# Fitting a nanobody to the helical face of a Marinomonas HMA domain

The site on this HMA domain-containing protein from Marinomonas poses a mixed chemical problem. Its helices present leucine, valine, alanine and cysteine side chains beside a glutamine and several acidic residues. A binder must cover the nonpolar surface without stranding polar groups away from water or a partner.

Target sequence: MNLAFCHTVRLKFKQISSVDESLVMACLGQLEYVDRIHFESKKSIISFRYDASQLELDIVIDVLDALGIRLYRDSYWWRCKLAFVYYLERNIRSNARHVPHCCGKPPNGLRR

Starting nanobody (VHH): EVQLVESGGGLVQAGGSLRLSCVASGIELGNGLQAWYRQPPGNERDWVATIFEDQTNAADSVKGRFTVSRDNAKNTLYLQMNSLEPEDTATYYCWDMRARIWGQGTLVTVSS

Modelled complex:
């Protein structure tokens, strides 16, 4: 897992209070590029870190969906947050592919 | 090469039953995470039912009518659909977490 391409996400889901956390950990553990999984069950939030150059957020969401854990999209705030996470993922993946071997200075080097 | 091949779809009258099969090749289903999804004509793909180890779950709209099972000797996932309604008309897909692939789908049409 390359820390340069990892980002931490905190997303809201429906009805996670009845979810077997150890079952979710076992399933997500098979993906290899996800770690630091944390449940805030009272708030229905699952947080995790993933390597965006190796894994897409959609895969994690699909696994959780297959476990009956539905992404919360009912508020504008959470839809905007989700869109921002996808935007960051796209930028990380683009940077992972387009960093030249030779002497180039990345456009966002001060923000790294 | 990993493949999932769904079969067992067809035309059935409302109130009838069907059993769908999903034969896996190139991968063993084992005790992993598998799911059935469906895509009604002109709509998005929806989760139907899931099996992981010996635990199963189903969407509220099909709970009590649809049962997912797995036969590891035949490397086959099943979906038993009872009390079919016209709203169950869709192309049904099986999905496996480790392979991260979908099958080709099998069409189920329920007439009134």
């Amino acid at each position: 897992m390359n820390l340069a391409f990892c980002h931490t996400v905190r997303l809201k889901f429906k009805q996670i209070s009845s979810v077997d956390e150890s079952l979710v950990m076992a399933c997500l553990g098979q993906l290899e590029y996800v770690d630091r999984i944390h449940f805030e069950s009272k708030k229905s939030i699952i947080s995790f870190r993933y390597d965006a150059s190796q894994l897409e957020l959609d895969i994690v969401i699909d696994v959780l969906d297959a476990l009956g854990i539905r992404l919360y999209r009912d508020s504008y705030w959470w839809r905007c947050k989700l869109a921002f996470v996808y935007y960051l993922e796209r930028n990380i993946r683009s940077n992972a592919r387009h960093v030249p071997h030779c002497c180039g200075k990345p456009p966002n080097g001060l923000r790294r | 090469e990993v493949q999932l091949v769904e079969s067992g779809g067809g035309l059935v009258q409302a109130g009838g039953s069907l059993r769908l099969s999903c034969v896996a090749s190139g991968i063993e289903l084992g005790n992993g995470l598998q799911a059935w999804y469906r895509q009604p004509p002109g709509n998005e793909r929806d989760w139907v039912a899931t099996i992981f180890e010996d635990q199963t779950n189903a969407a509220d709209s099909v709970k009590g009518r649809f049962t997912v099972s797995r036969d590891n000797a035949k490397n086959t996932l099943y979906l038993q659909m009872n009390s079919l309604e016209p709203e169950d008309t869709a192309t049904y897909y099986c999905w496996d977490m480790r392979a991260r692939i979908w099958g080709q789908g099998t069409l189920v049409t329920v007439s009134s």

All structures and binding outcomes here are computational estimates, and none has been measured. Residues are numbered sequentially along each chain, without an antibody numbering scheme.

At the start, binder L33, F52 and M97 gather around target C27, while binder Y37 and T50 hydrogen-bond to target D65 and the A66 backbone, respectively. Every replacement is in the binder, and each variant is compared with its parent, the best design so far.

## 1. L33->T

L33->T is disfavored by the calculation. In CDR1, L33 rests against target C27, whereas the threonine variant cannot be placed reliably. The shorter, more polar side chain probably covers this nonpolar spot less well.

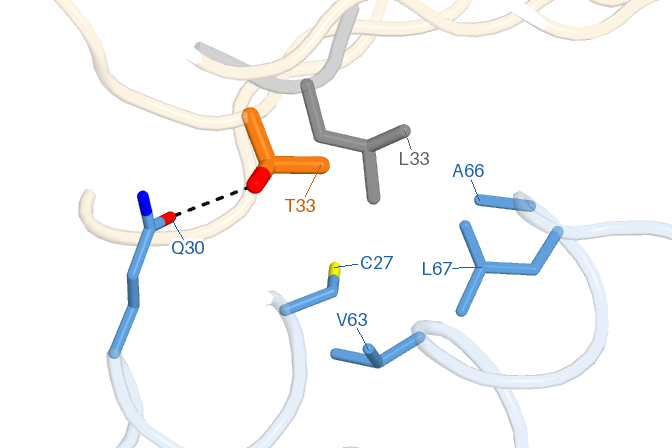
L33->T near target C27, V63, A66 and L67, with the old side chain gray, the new one orange and target residues blue. Dashes in these pictures mark polar contacts in a single prediction; the description keeps to bonds found in a majority of the models.

## 2. N57->W

N57->W ranks about level with the parent and is not kept. In CDR2, N57 has no consistent partner, while tryptophan reaches target L23 and L67. Added contact alone need not improve predicted binding.

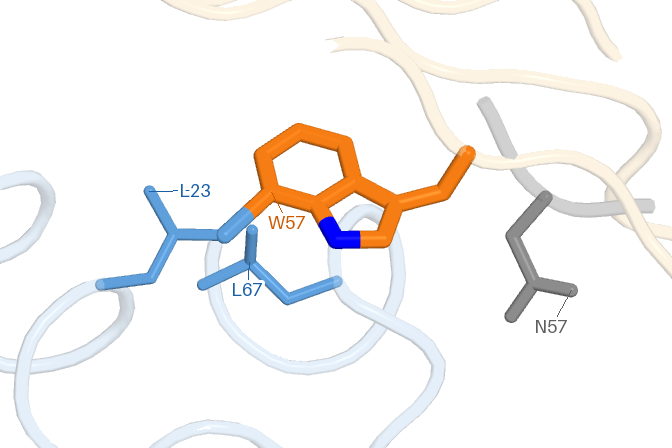
N57->W beside target L23 and L67.

## 3. A35->V/F52->M

A35->V/F52->M ranks worse. In the parent, A35 of CDR1 grazes target A66, and F52 of CDR2 lies against target L23 and C27. The variant has no dependable pose, and either replacement could be responsible.

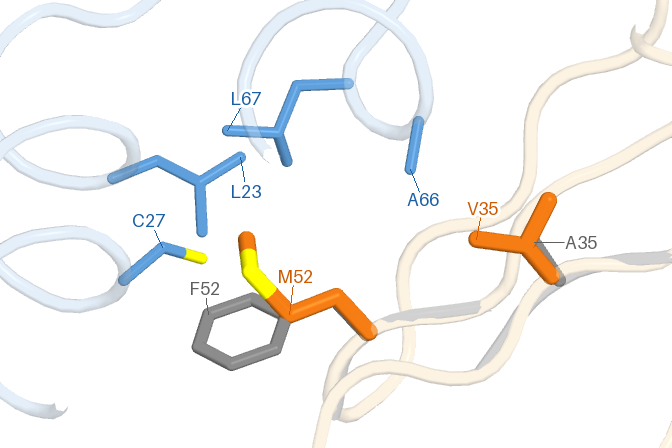
A35->V/F52->M laid onto the parent's pose, near target L23, C27, A66 and L67.

## 4. L33->M/F52->N

L33->M/F52->N is strongly favored by the calculation and becomes the parent. Where leucine met only target C27, methionine also reaches V63, A66 and L67. Binder N52 gives up target L23, keeps C27 and hydrogen-bonds to Q30. Framework residues Y37 and W47 gain hydrogen bonds to the target A66 backbone, although binder T50 and M97 lose some packing.

Flexible methionine plausibly fits the nonpolar surface between the helices, but the gain belongs to the pair of replacements.

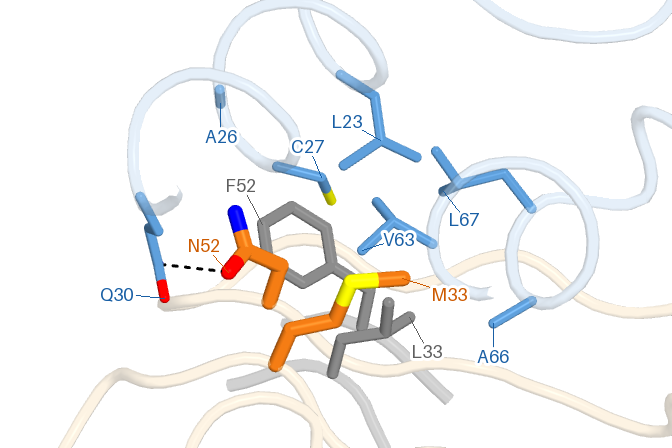
L33->M/F52->N among target C27, Q30, V63, A66 and L67.

## 5. T50->Y

T50->Y is predicted to impair binding severely. T50 in CDR2 hydrogen-bonds to the target A66 backbone, and no trustworthy pose emerges with tyrosine. Both carry a hydroxyl, but the ring probably holds it too far out and crowds the interface.

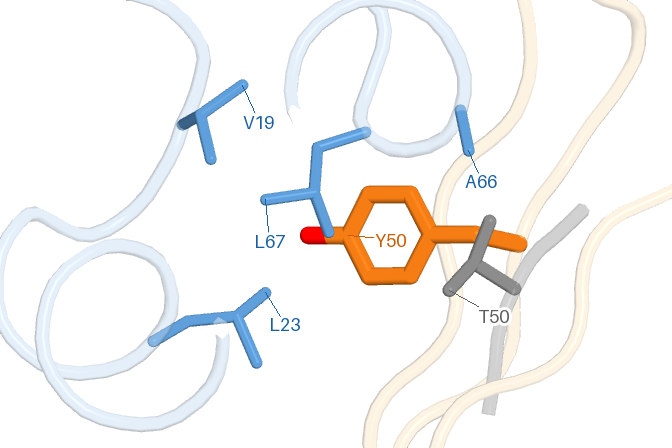
T50->Y with target V19, L23, A66 and L67.

## 6. N52->S/R100->N

N52->S/R100->N is inferior by the score. Serine keeps the hydrogen bond to target Q30 but loses contact with C27. In CDR3, N100 still touches target I59 but lacks arginine's salt bridge to E56. Either loss could matter.

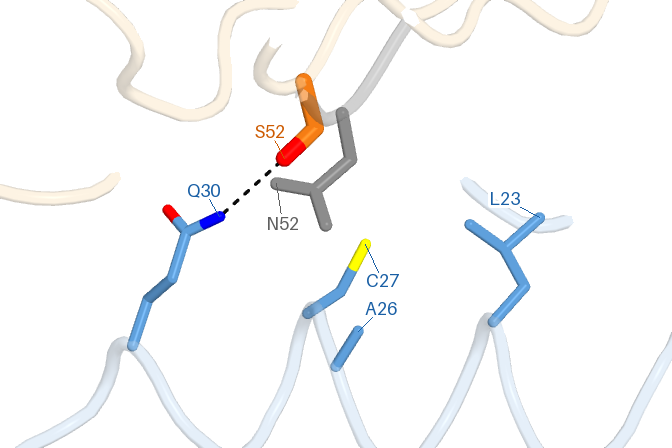
N52->S near target L23, A26, C27 and Q30.

## 7. M97->Q

M97->Q is computed to be favorable and is carried forward. In CDR3, methionine touches target Q30, L31 and V63. Glutamine retains only V63, and binder W95 loses its own contact with that valine. These contacts do not explain the gain, though an amide may suit a partly exposed position.

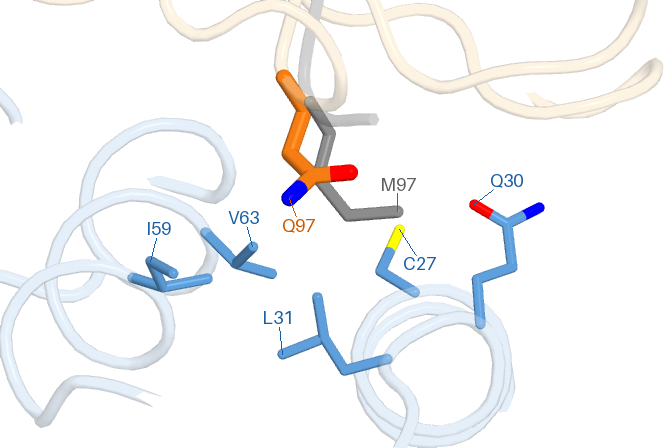
M97->Q beside target Q30, L31 and V63.

## 8. Q55->E/R100->H

The calculation disfavors Q55->E/R100->H. Position 55 in CDR2 touches target L23 either way. Histidine stays against target I59 and trades the E56 salt bridge for a hydrogen bond to D62, while binder D46 gains a salt bridge with target R70. Adding negative charge and removing positive charge may both be costly against a site bearing several acids.

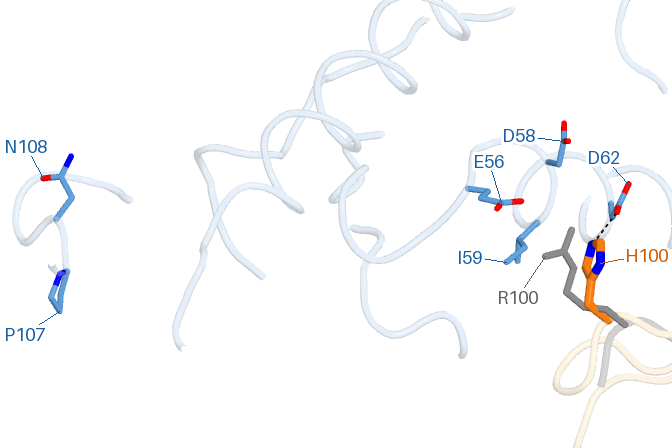
R100->H near target E56, D58, I59 and D62.

## 9. A35->G

A35->G ranks far worse. Alanine only brushes target A66, yet removing its methyl group leaves no reliable pose. So slight a contact hardly explains the drop; glycine may instead loosen the nanobody strand that supports the binding face.

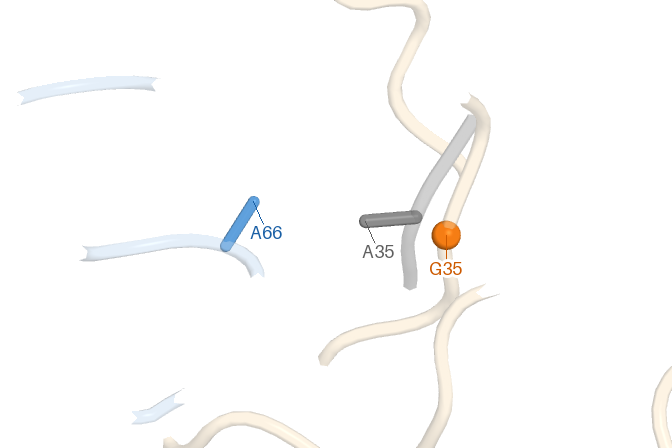
A35->G opposite target A66.

## 10. E28->T/N52->F

E28->T/N52->F is superior by the score and becomes the parent. The restored phenylalanine lies across target A26, C27 and Q30, giving up asparagine's hydrogen bond to Q30. Binder E53 also loses its bond to that glutamine, while binder Q97 gains one.

Position 28 in CDR1 has no lasting target contact before or after. The ring is therefore the more visible explanation, but removing the charge of E28 may contribute too.

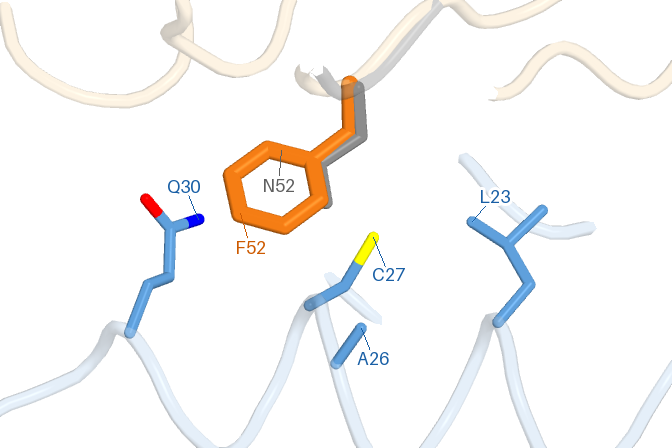
N52->F with target L23, A26, C27 and Q30.

## 11. A35->F/F52->H

A35->F/F52->H is computed to be highly unfavorable. No convincing pose remains to show the new contacts. Phenylalanine may overfill the space beside target A66, and the more polar histidine may be a poor substitute for the ring covering target A26, C27 and Q30.

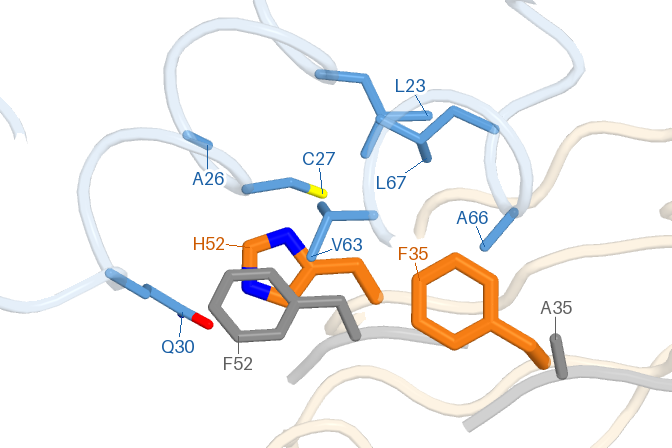
A35->F/F52->H near target A26, C27, Q30 and A66.

## 12. A35->V

On its own, A35->V is strongly disfavored. Valine makes fuller contact with target A66 than alanine does, but the salt bridge from binder R100 to target E56 disappears. Extra bulk may alter how the binder seats. Together with the glycine result, this suggests a narrow size tolerance at position 35.

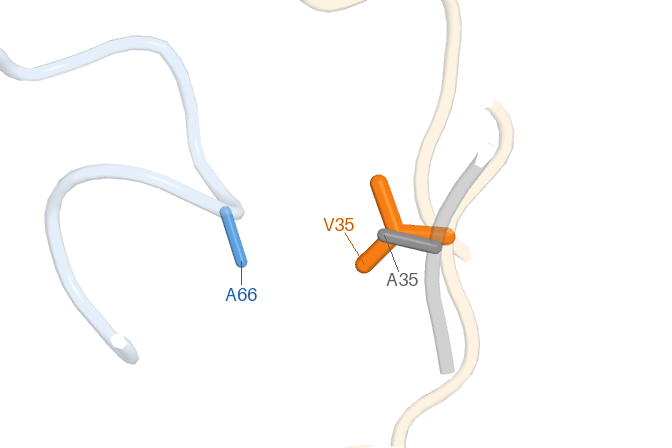
A35->V opposite target A66.

## 13. T50->I/F52->D

With T50->I/F52->D, the design ranks far worse. Its placement is uncertain, so the explanation rests on the parent's contacts. Isoleucine has no hydroxyl to offer the target A66 backbone, and aspartate puts a charge where the ring covered target A26 and C27.

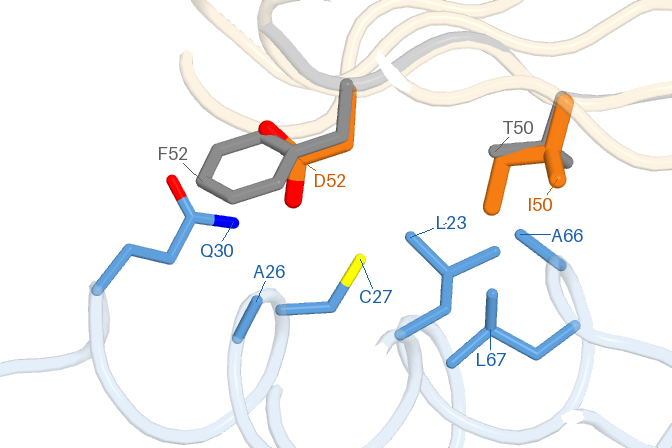
T50->I/F52->D laid onto the parent's pose, near target A26, C27, Q30 and A66.

## 14. Q97->K/R100->Q

Q97->K/R100->Q is predicted to impair binding greatly. Lysine preserves the contacts with target Q30 and V63 and adds a hydrogen bond to the C27 backbone. Binder Q100 keeps target I59 but loses the E56 salt bridge. That loss, or the cost of partly burying lysine's charge, may outweigh the added bond.

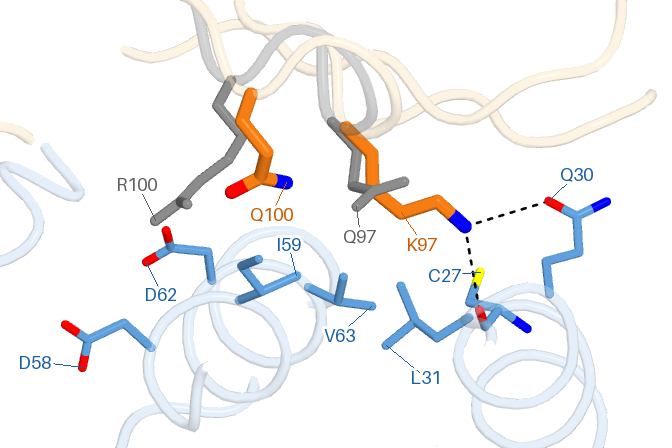
Q97->K/R100->Q among target C27, Q30, I59 and V63.

## 15. M33->F/R100->Y

M33->F/R100->Y is far inferior by the score. Phenylalanine touches the same target residues as methionine. Tyrosine keeps target I59, meets L110 and hydrogen-bonds to D62, but forfeits the E56 salt bridge. The pose shifts, and binder Q97 loses its bond to target Q30, suggesting that one or both rings fit only at a cost elsewhere.

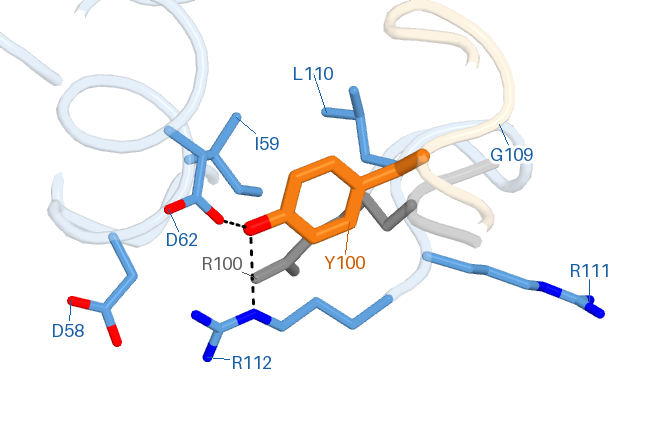
R100->Y near target I59, D62 and L110.

## 16. Q55->V/Q97->S

The calculation heavily disfavors Q55->V/Q97->S. In the parent, Q55 leans on target L23, and Q97 engages target Q30 and V63. The variant lacks a credible pose, perhaps because the shorter side chains cannot reach those partners.

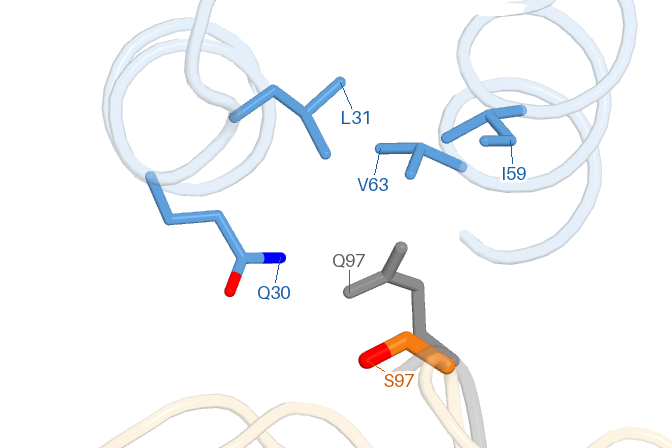
Q97->S laid onto the parent's pose, near target Q30, L31, I59 and V63.

## 17. M33->D

M33->D ranks far worse. Methionine spans target C27, V63, A66 and L67, whereas the aspartate variant has no well-defined placement. A carboxylate here would probably shed water without finding a compensating partner.

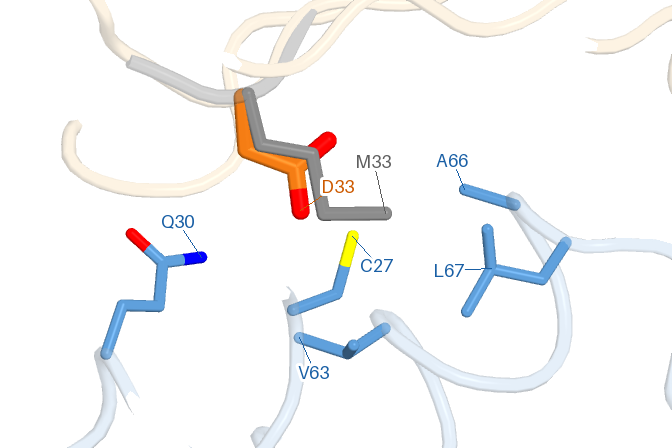
M33->D laid onto the parent's pose, near target C27, V63, A66 and L67.

## The resulting design

The best design is variant 10, which ranks far better than the start and has a confidently predicted interface. It carries E28->T/L33->M/M97->Q, with position 52 back at its original phenylalanine.

Final sequence: EVQLVESGGGLVQAGGSLRLSCVASGITLGNGMQAWYRQPPGNERDWVATIFEDQTNAADSVKGRFTVSRDNAKNTLYLQMNSLEPEDTATYYCWDQRARIWGQGTLVTVSS

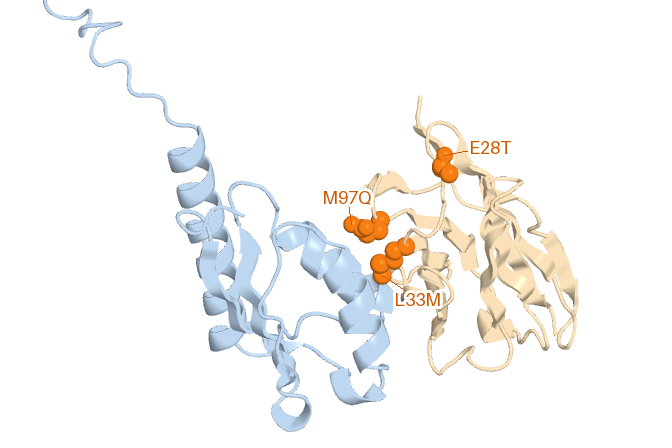
The whole final complex, with the target pale blue, the binder pale orange and side chains that differ from the start as orange spheres.

## What this target wants from a binder

The predictions favor a flexible nonpolar side chain at binder position 33, where methionine covers target C27, V63, A66 and L67. Nearby, they favor phenylalanine at 52 over target A26, C27 and Q30, although asparagine also appears in an improved design. Both preferences rest partly on paired replacements.

Polar contacts surround this patch. Binder Y37, W47 and T50 hydrogen-bond to the target A66 backbone, and the small hydroxyl-bearing threonine is preferred at 50. Glutamine is favored at 97, beside target Q30 and V63. Arginine at 100 pairs with target E56, and every variant replacing it ranks worse, though each also carries a second change. Binder Q55 and N57 add contact with target L23, and binder W95 with target D62 and A66.

The calculations argue against shrinking or enlarging alanine at 35, placing short polar or acidic residues at 33, adding bulk at 50, and trading the salt bridge at 100 for other contacts.